User: The target is a PIN domain-containing protein from Bacillota: MKIMIDTNLVLDLLLKRKPFDEAAYKIFKLSEEEKIEAFIASFAITDIYYFLRKELSHEICIEAINTLMEIAKPVSIAKKDIEKALRFSEFNDLEDALQLQCAKKIKADYIVTRDERFLKLTNKAITPDEFLKLYEK

The starting nanobody, numbered sequentially along its chain, is: QVQLVESGGGLVRTGGSLRLSCAASGSTSSIVVYKWYRQAPGLQREWIATIYRGGGTNYASSVEGRFTGSRENEETVYLYLNNLEPEDTAVYYCEVSLSRLFVTYWGQGTQVTVSS

Predicted structure:
Amino acid sequence: MKIMIDTNLVLDLLLKRKPFDEAAYKIFKLSEEEKIEAFIASFAITDIYYFLRKELSHEICIEAINTLMEIAKPVSIAKKDIEKALRFSEFNDLEDALQLQCAKKIKADYIVTRDERFLKLTNKAITPDEFLKLYEK
Amino acid sequence: QVQLVESGGGLVRTGGSLRLSCAASGSTSSIVVYKWYRQAPGLQREWIATIYRGGGTNYASSVEGRFTGSRENEETVYLYLNNLEPEDTAVYYCEVSLSRLFVTYWGQGTQVTVSS
């Protein structure tokens, strides 16, 4: 099972953000146990670093990102991916369009997100709690 | 490996104040975040405060405005409990999370008792 994970779910894990951190923990634990394959957009790493640096030193941010790379696979962005994402121009958020293109590229079964706009954009989008309920059945 | 020792608990009257401390020792350089929890008799453990290594804080709505977390240094955090009420009676626990994923440590807890 392949899942695409948005930036906020990664931050929920790495910054232990209540009340979302327990669901993030469980999902990434499944990936560590190789029960699922978790993917993140490669461009999201800079956003992750930016938000981590608000609370953490450079060295600790790098350590956290390195441990993330042990359990999640980055998805590369090429020119064709950008061109396809730009064709979703009716959306007000280019980052969401790029995330969707990454999910399509890897043929993700689900996109795990808390973003209401994303949940309305595709039937592959699912909340972390709903994903865990579906997986555990 | 990290050891945590909470202290500063005790008996106080309604409206009183206490300062709890959490002292970490051992391999502390990888600590990302300290959290305070409490557990009243017969209840589930409740998250109450988060204190990041960088000094950022976040609180549960039940204690916001009354409790204040702060970092003394890289190994010690405080929780200031103000305007205490009998429902604040609980064992207070400190938790740390490391930069290595899925690694957390807990202290033994410190008792806070608020009399009417």
């Amino acid at each position: 099972m392949k899942i695409m994970i948005d930036t906020n779910l990664v931050l929920d894990l790495l910054l232990k953000r209540k009340p979302f951190d327990e669901a993030a923990y469980k999902i990434f634990k499944l990936s560590e146990e190789e029960k699922i394959e978790a993917f993140i957009a490669s461009f999201a790493i800079t956003d992750i670093y930016y938000f981590l640096r608000k609370e953490l030193s450079h060295e600790i941010c790098i350590e956290a990102i390195n441990t993330l790379m042990e359990i999640a696979k980055p998805v590369s962005i090429a020119k064709k991916d950008i061109e396809k994402a730009l064709r979703f121009s009716e959306f007000n958020d280019l980052e969401d369009a790029l995330q969707l293109q990454c999910a399509k590229k890897i043929k993700a079964d689900y996109i795990v997100t808390r973003d209401e706009r994303f949940l309305k954009l595709t039937n592959k989008a699912i909340t972390p709690d709903e994903f865990l309920k579906l997986y555990e059945k | 490996q990290v050891q945590l020792v909470e202290s500063g608990g005790g008996l106080v009257r309604t409206g009183g104040s206490l300062r709890l401390s959490c002292a970490a020792s051992g391999s502390t350089s990888s600590i990302v975040v300290y959290k305070w929890y409490r557990q009243a008799p017969g209840l589930q453990r409740e998250w109450i405060a988060t204190i990041y290594r960088g000094g950022g804080t976040n609180y549960a709505s039940s204690v916001e405005g009354r409790f204040t977390g702060s970092r003394e240094n890289e190994e010690t955090v405080y929780l200031y409990l103000n305007n205490l009420e009998p429902e604040d009676t609980a064992v207070y626990y400190c938790e740390v999370s490391l930069s290595r994923l899925f690694v957390t440590y807990w202290g033994q807890g410190t008792q806070v008792t608020v009399s009417s």

Model: Every structure and effect here is computed, by comparing predicted interfaces, rather than measured.

User: What does I31->D in CDR1 do?

Model: It gives a far poorer predicted binder. The binder's I31 only grazes target I60, yet with aspartate the model cannot place the nanobody reliably. A charge beside this hydrophobic spot may be costly, though so light a contact hardly explains the drop.

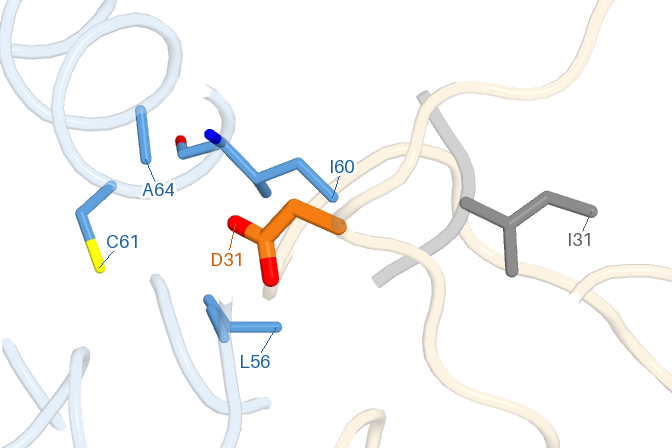
I31->D overlaid on the baseline pose near target L56, I60, C61 and A64, with the old side chain gray, the new one orange and target residues blue. In every panel, a dashed line is a polar contact in that particular model; a bond that most other predictions lack is treated as absent in the text.

User: And S99->R in CDR3?

Model: This candidate is a much poorer predicted binder. The binder's S99 rests against target E63 and hydrogen-bonds to it, while its backbone bonds to target T67. Arginine could in principle pair with E63, but no dependable complex emerges, perhaps for lack of room.

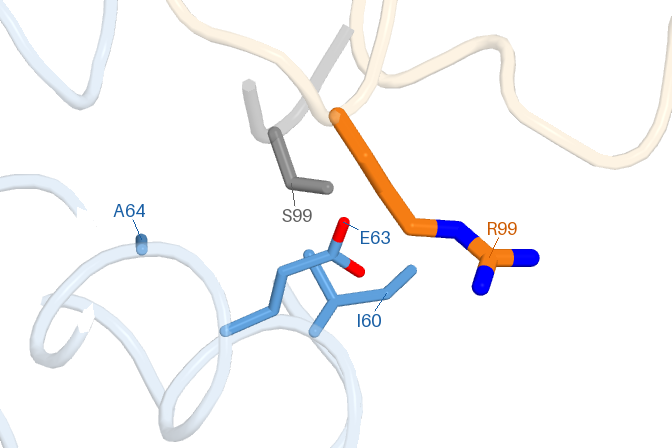
S99->R beside target I60, E63 and A64.

User: How does V32->I in CDR1 fare?

Model: It is about as good a predicted binder as the baseline. Isoleucine leans on target L56 just as valine does. Elsewhere, framework Y37 gains a hydrogen bond to target K18, without a net benefit, so V32 stays.

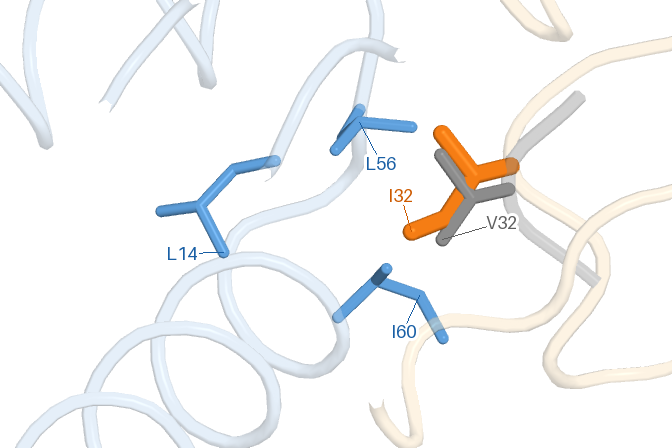
V32->I with target L14, L56 and I60.

User: What about G54->L in CDR2?

Model: That makes a better predicted binder, and it becomes the baseline. Leucine keeps glycine's backbone-to-backbone hydrogen bond with target E55 and adds side-chain contact with target E55 and L56. The extra nonpolar packing seems to outweigh the loss of a backbone bond from binder G56 to target E55.

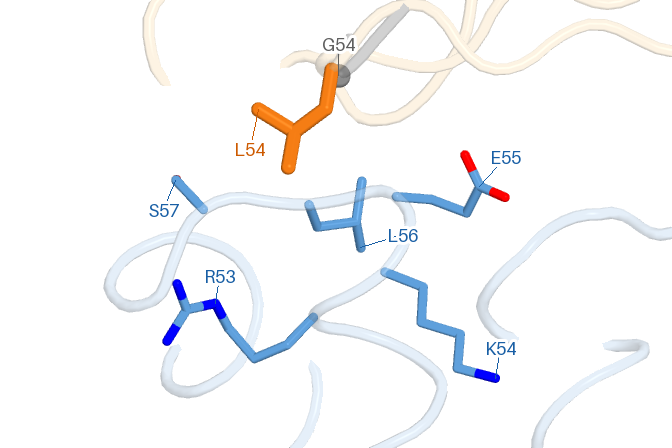
G54->L alongside target R53 through S57.

User: What happens with L54->V?

Model: The result is a far poorer predicted binder. Leucine's fit against target E55 and L56 gives way to an uncertain pose. Since even glycine works here, shorter reach is an unlikely explanation on its own; valine's branching next to the backbone may strain the loop.

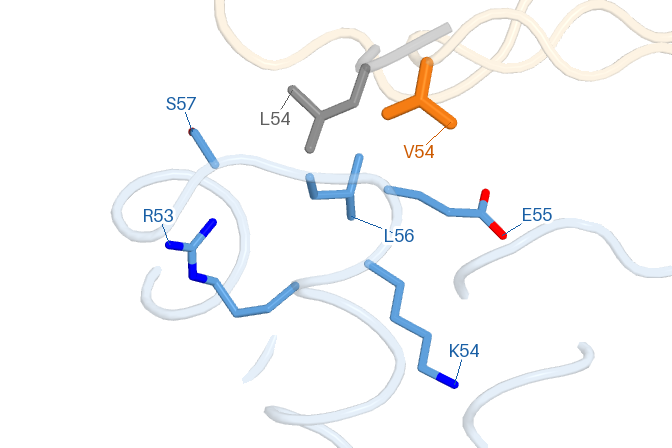
L54->V next to target R53 through S57.

User: And L54->N?

Model: It too is a much poorer predicted binder, with no trustworthy placement. Asparagine is close to leucine in size, but its polar amide may be ill suited to the surface leucine covers on target E55 and L56. L54 stays.

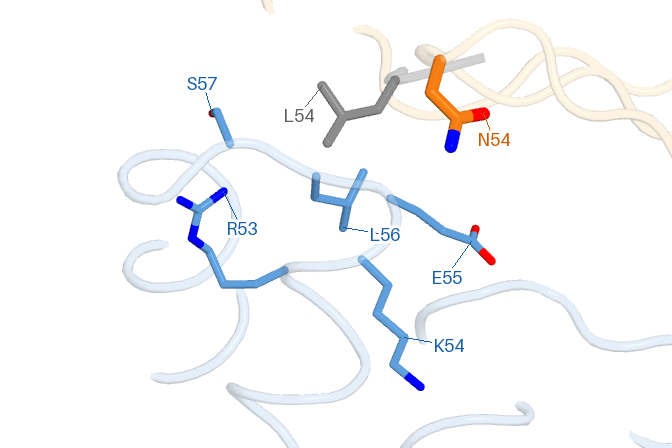
L54->N facing target R53 through S57.

User: What comes of S99->D?

Model: A far poorer predicted binder, for which the model finds no convincing arrangement. Where serine hydrogen-bonds to target E63, aspartate would bring one negative charge up to another. With arginine also faring badly, the site may exclude larger or charged side chains generally.

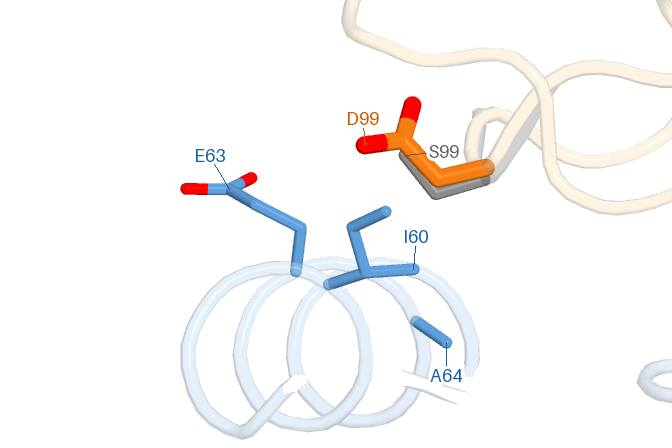
S99->D near target I60, E63 and A64.

User: How about Y52->L in CDR2?

Model: This substitution yields a much poorer predicted binder. The binder's Y52 lies against target L15 and E55 and hydrogen-bonds to the L15 backbone. Leucine has neither the broad ring nor the hydroxyl, and the pose becomes unreliable; either feature could be the important one.

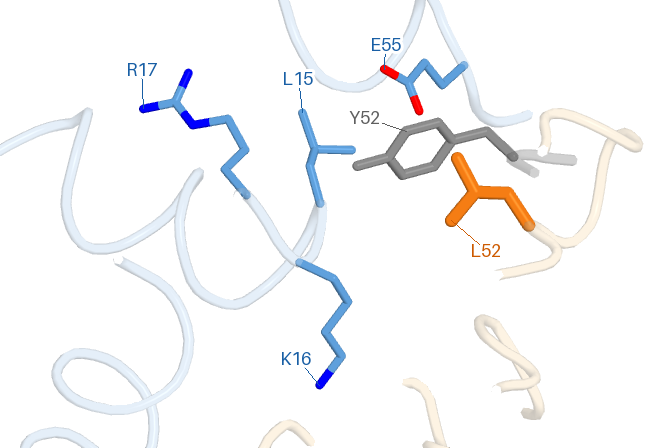
Y52->L with target L15, K16, R17 and E55.

User: What does G56->I do in that loop?

Model: The candidate is a far poorer predicted binder. The binder's G56 just brushes target E55, and with isoleucine no clear docking remains. The contacts say little about why, but the loop may need glycine's flexibility or small size.

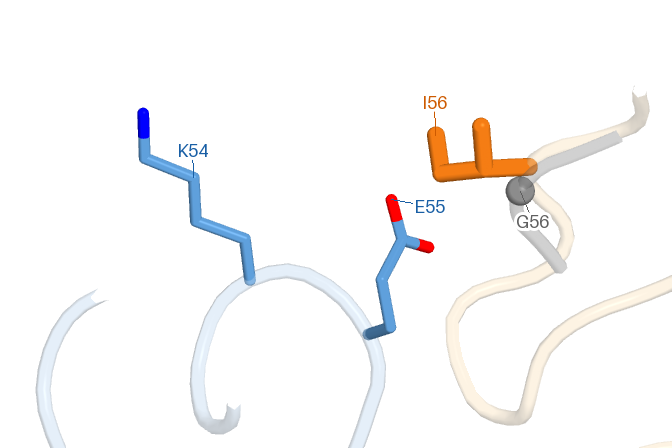
G56->I superimposed on the baseline pose by target K54 and E55.

User: And S99->A?

Model: Alanine gives a better predicted binder and joins L54 in the baseline. The hydrogen bond to target E63 disappears, but A99 still touches that residue, keeps the backbone bond to target T67 and adds contact with target A64. A small, uncharged side chain apparently matters more than serine's hydroxyl.

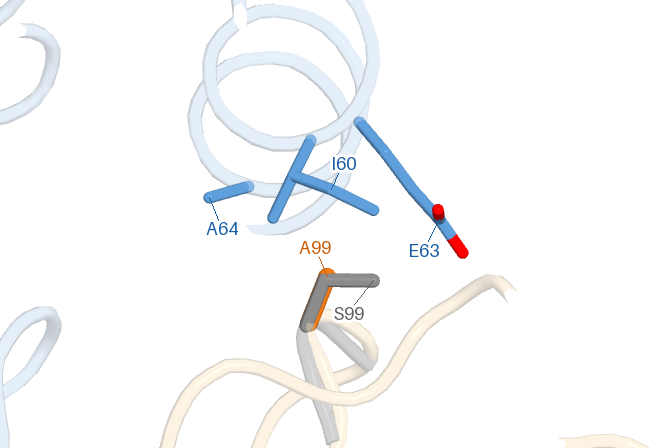
S99->A against target I60, E63 and A64.

User: What is the effect of V32->L?

Model: It is a poorer predicted binder, so valine remains. Leucine keeps the contact with target L56 and also reaches target I60, so the contacts alone don't account for the decline. As isoleucine is tolerated, this position may prefer a side chain that branches near the backbone.

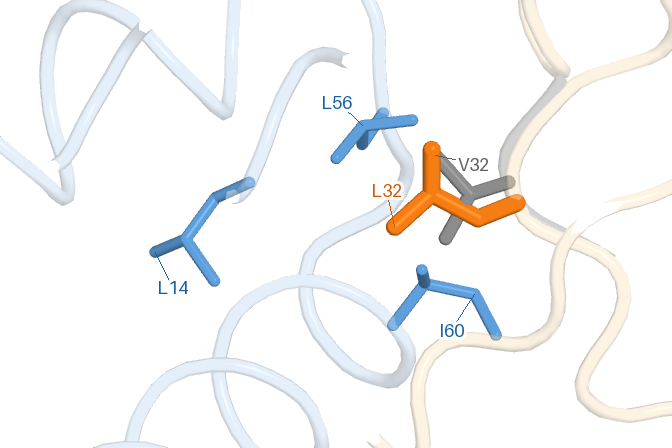
V32->L among target L14, L56 and I60.

User: How does L101->E in CDR3 turn out?

Model: It produces a far poorer predicted binder. The binder's L101 nestles among target L13, T67 and I71, a largely hydrophobic patch. Glutamate would probably have to shed water there with no positive partner, and the model no longer settles on a binding position.

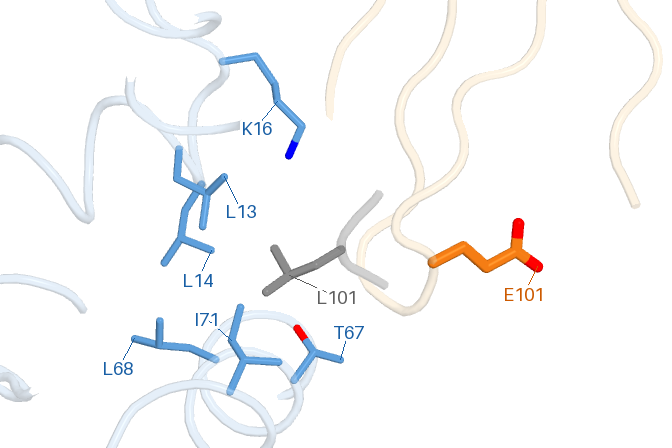
L101->E laid onto the baseline pose amid target L13, L14, K16, T67, L68 and I71.

User: What about R53->Q in the binder's CDR2?

Model: This is a better predicted binder, and Q53 is carried forward. Arginine simply rests on target I60; glutamine keeps that contact and hydrogen-bonds to both the backbone and side chain of target S57. Binder L54 now touches S57 too, while binder A99 loses target A64. The shorter amide plausibly helps by anchoring CDR2 to this target loop.

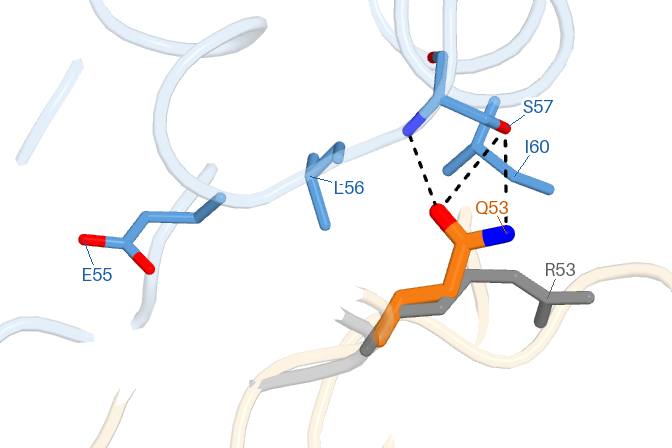
Binder R53->Q with target E55, L56, S57 and I60.

User: And E95->I in CDR3?

Model: The nanobody becomes a much poorer predicted binder. Neither side chain makes a consistent target contact, and the only loss is binder L54's contact with target S57, which leaves the drop largely unexplained. E95 might support neighboring binder residues or help offset the charge of target K16.

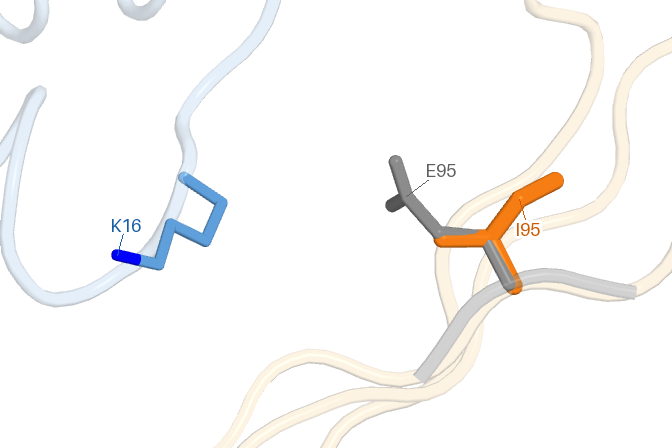
E95->I in the vicinity of target K16.

User: What does L54->Y do?

Model: Tyrosine makes a poorer predicted binder. Like leucine, it holds the backbone bond to target E55 and touches target E55, L56 and S57, but binder Q53 loses contact with target I60. The larger ring may nudge its neighbor out of place, so L54 is retained.

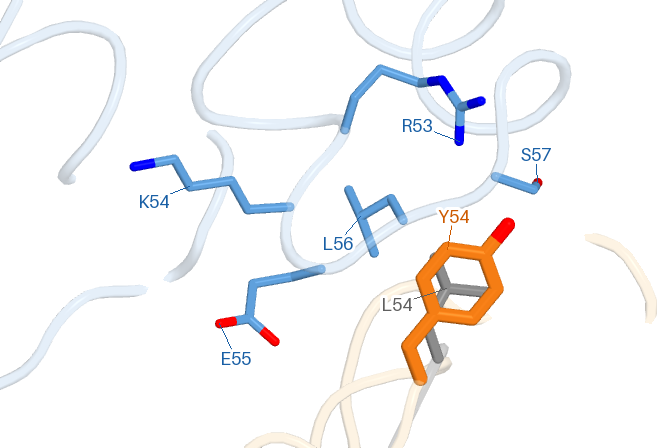
L54->Y along target R53 through S57.

User: Which design is best overall?

Model: The one carrying R53->Q/G54->L/S99->A, a far better predicted binder than the start, with a confidently modelled interface: QVQLVESGGGLVRTGGSLRLSCAASGSTSSIVVYKWYRQAPGLQREWIATIYQLGGTNYASSVEGRFTGSRENEETVYLYLNNLEPEDTAVYYCEVSLARLFVTYWGQGTQVTVSS

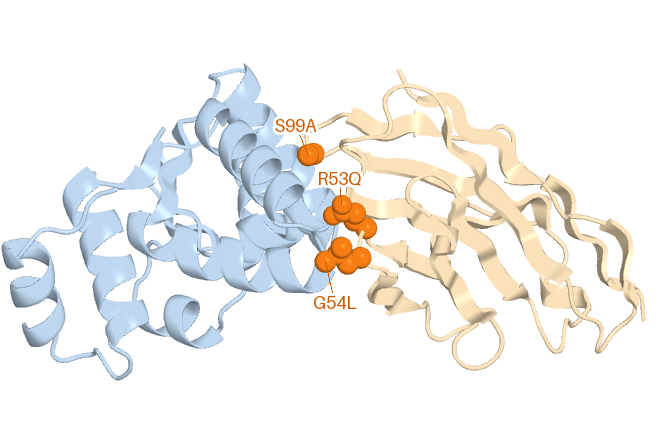
The whole final complex, with the target pale blue, the binder pale orange and side chains that differ from the start as orange spheres.

User: What does this target want from a binder?

Model: The predictions favor a CDR2 fitted closely to target E55, L56 and S57: tyrosine at 52 reaching target L15, glutamine at 53 for hydrogen bonds, leucine at 54 for packing, and glycine at 56. In CDR3 they favor a small neutral residue at 99, alanine being the best tried, and hydrophobic L101. In CDR1, valine or isoleucine at 32 suits target L56.

Other modelled contacts are untested by substitution. Binder F102 lies against target Y25, F28, K29, E32 and I71, and binder K35 forms a salt bridge with target D21. Binder V33, K35 and S97 meet target K16, framework Y37 and W47 meet target K18, and binder S30 hydrogen-bonds to target E63.

On the binder, the predictions argue against acidic residues at 31, 99 and 101, arginine at 99, leucine at 32 or 52, and valine, asparagine or tyrosine at 54. They also favor keeping I31, G56 and E95, which appear to matter despite little or no direct contact.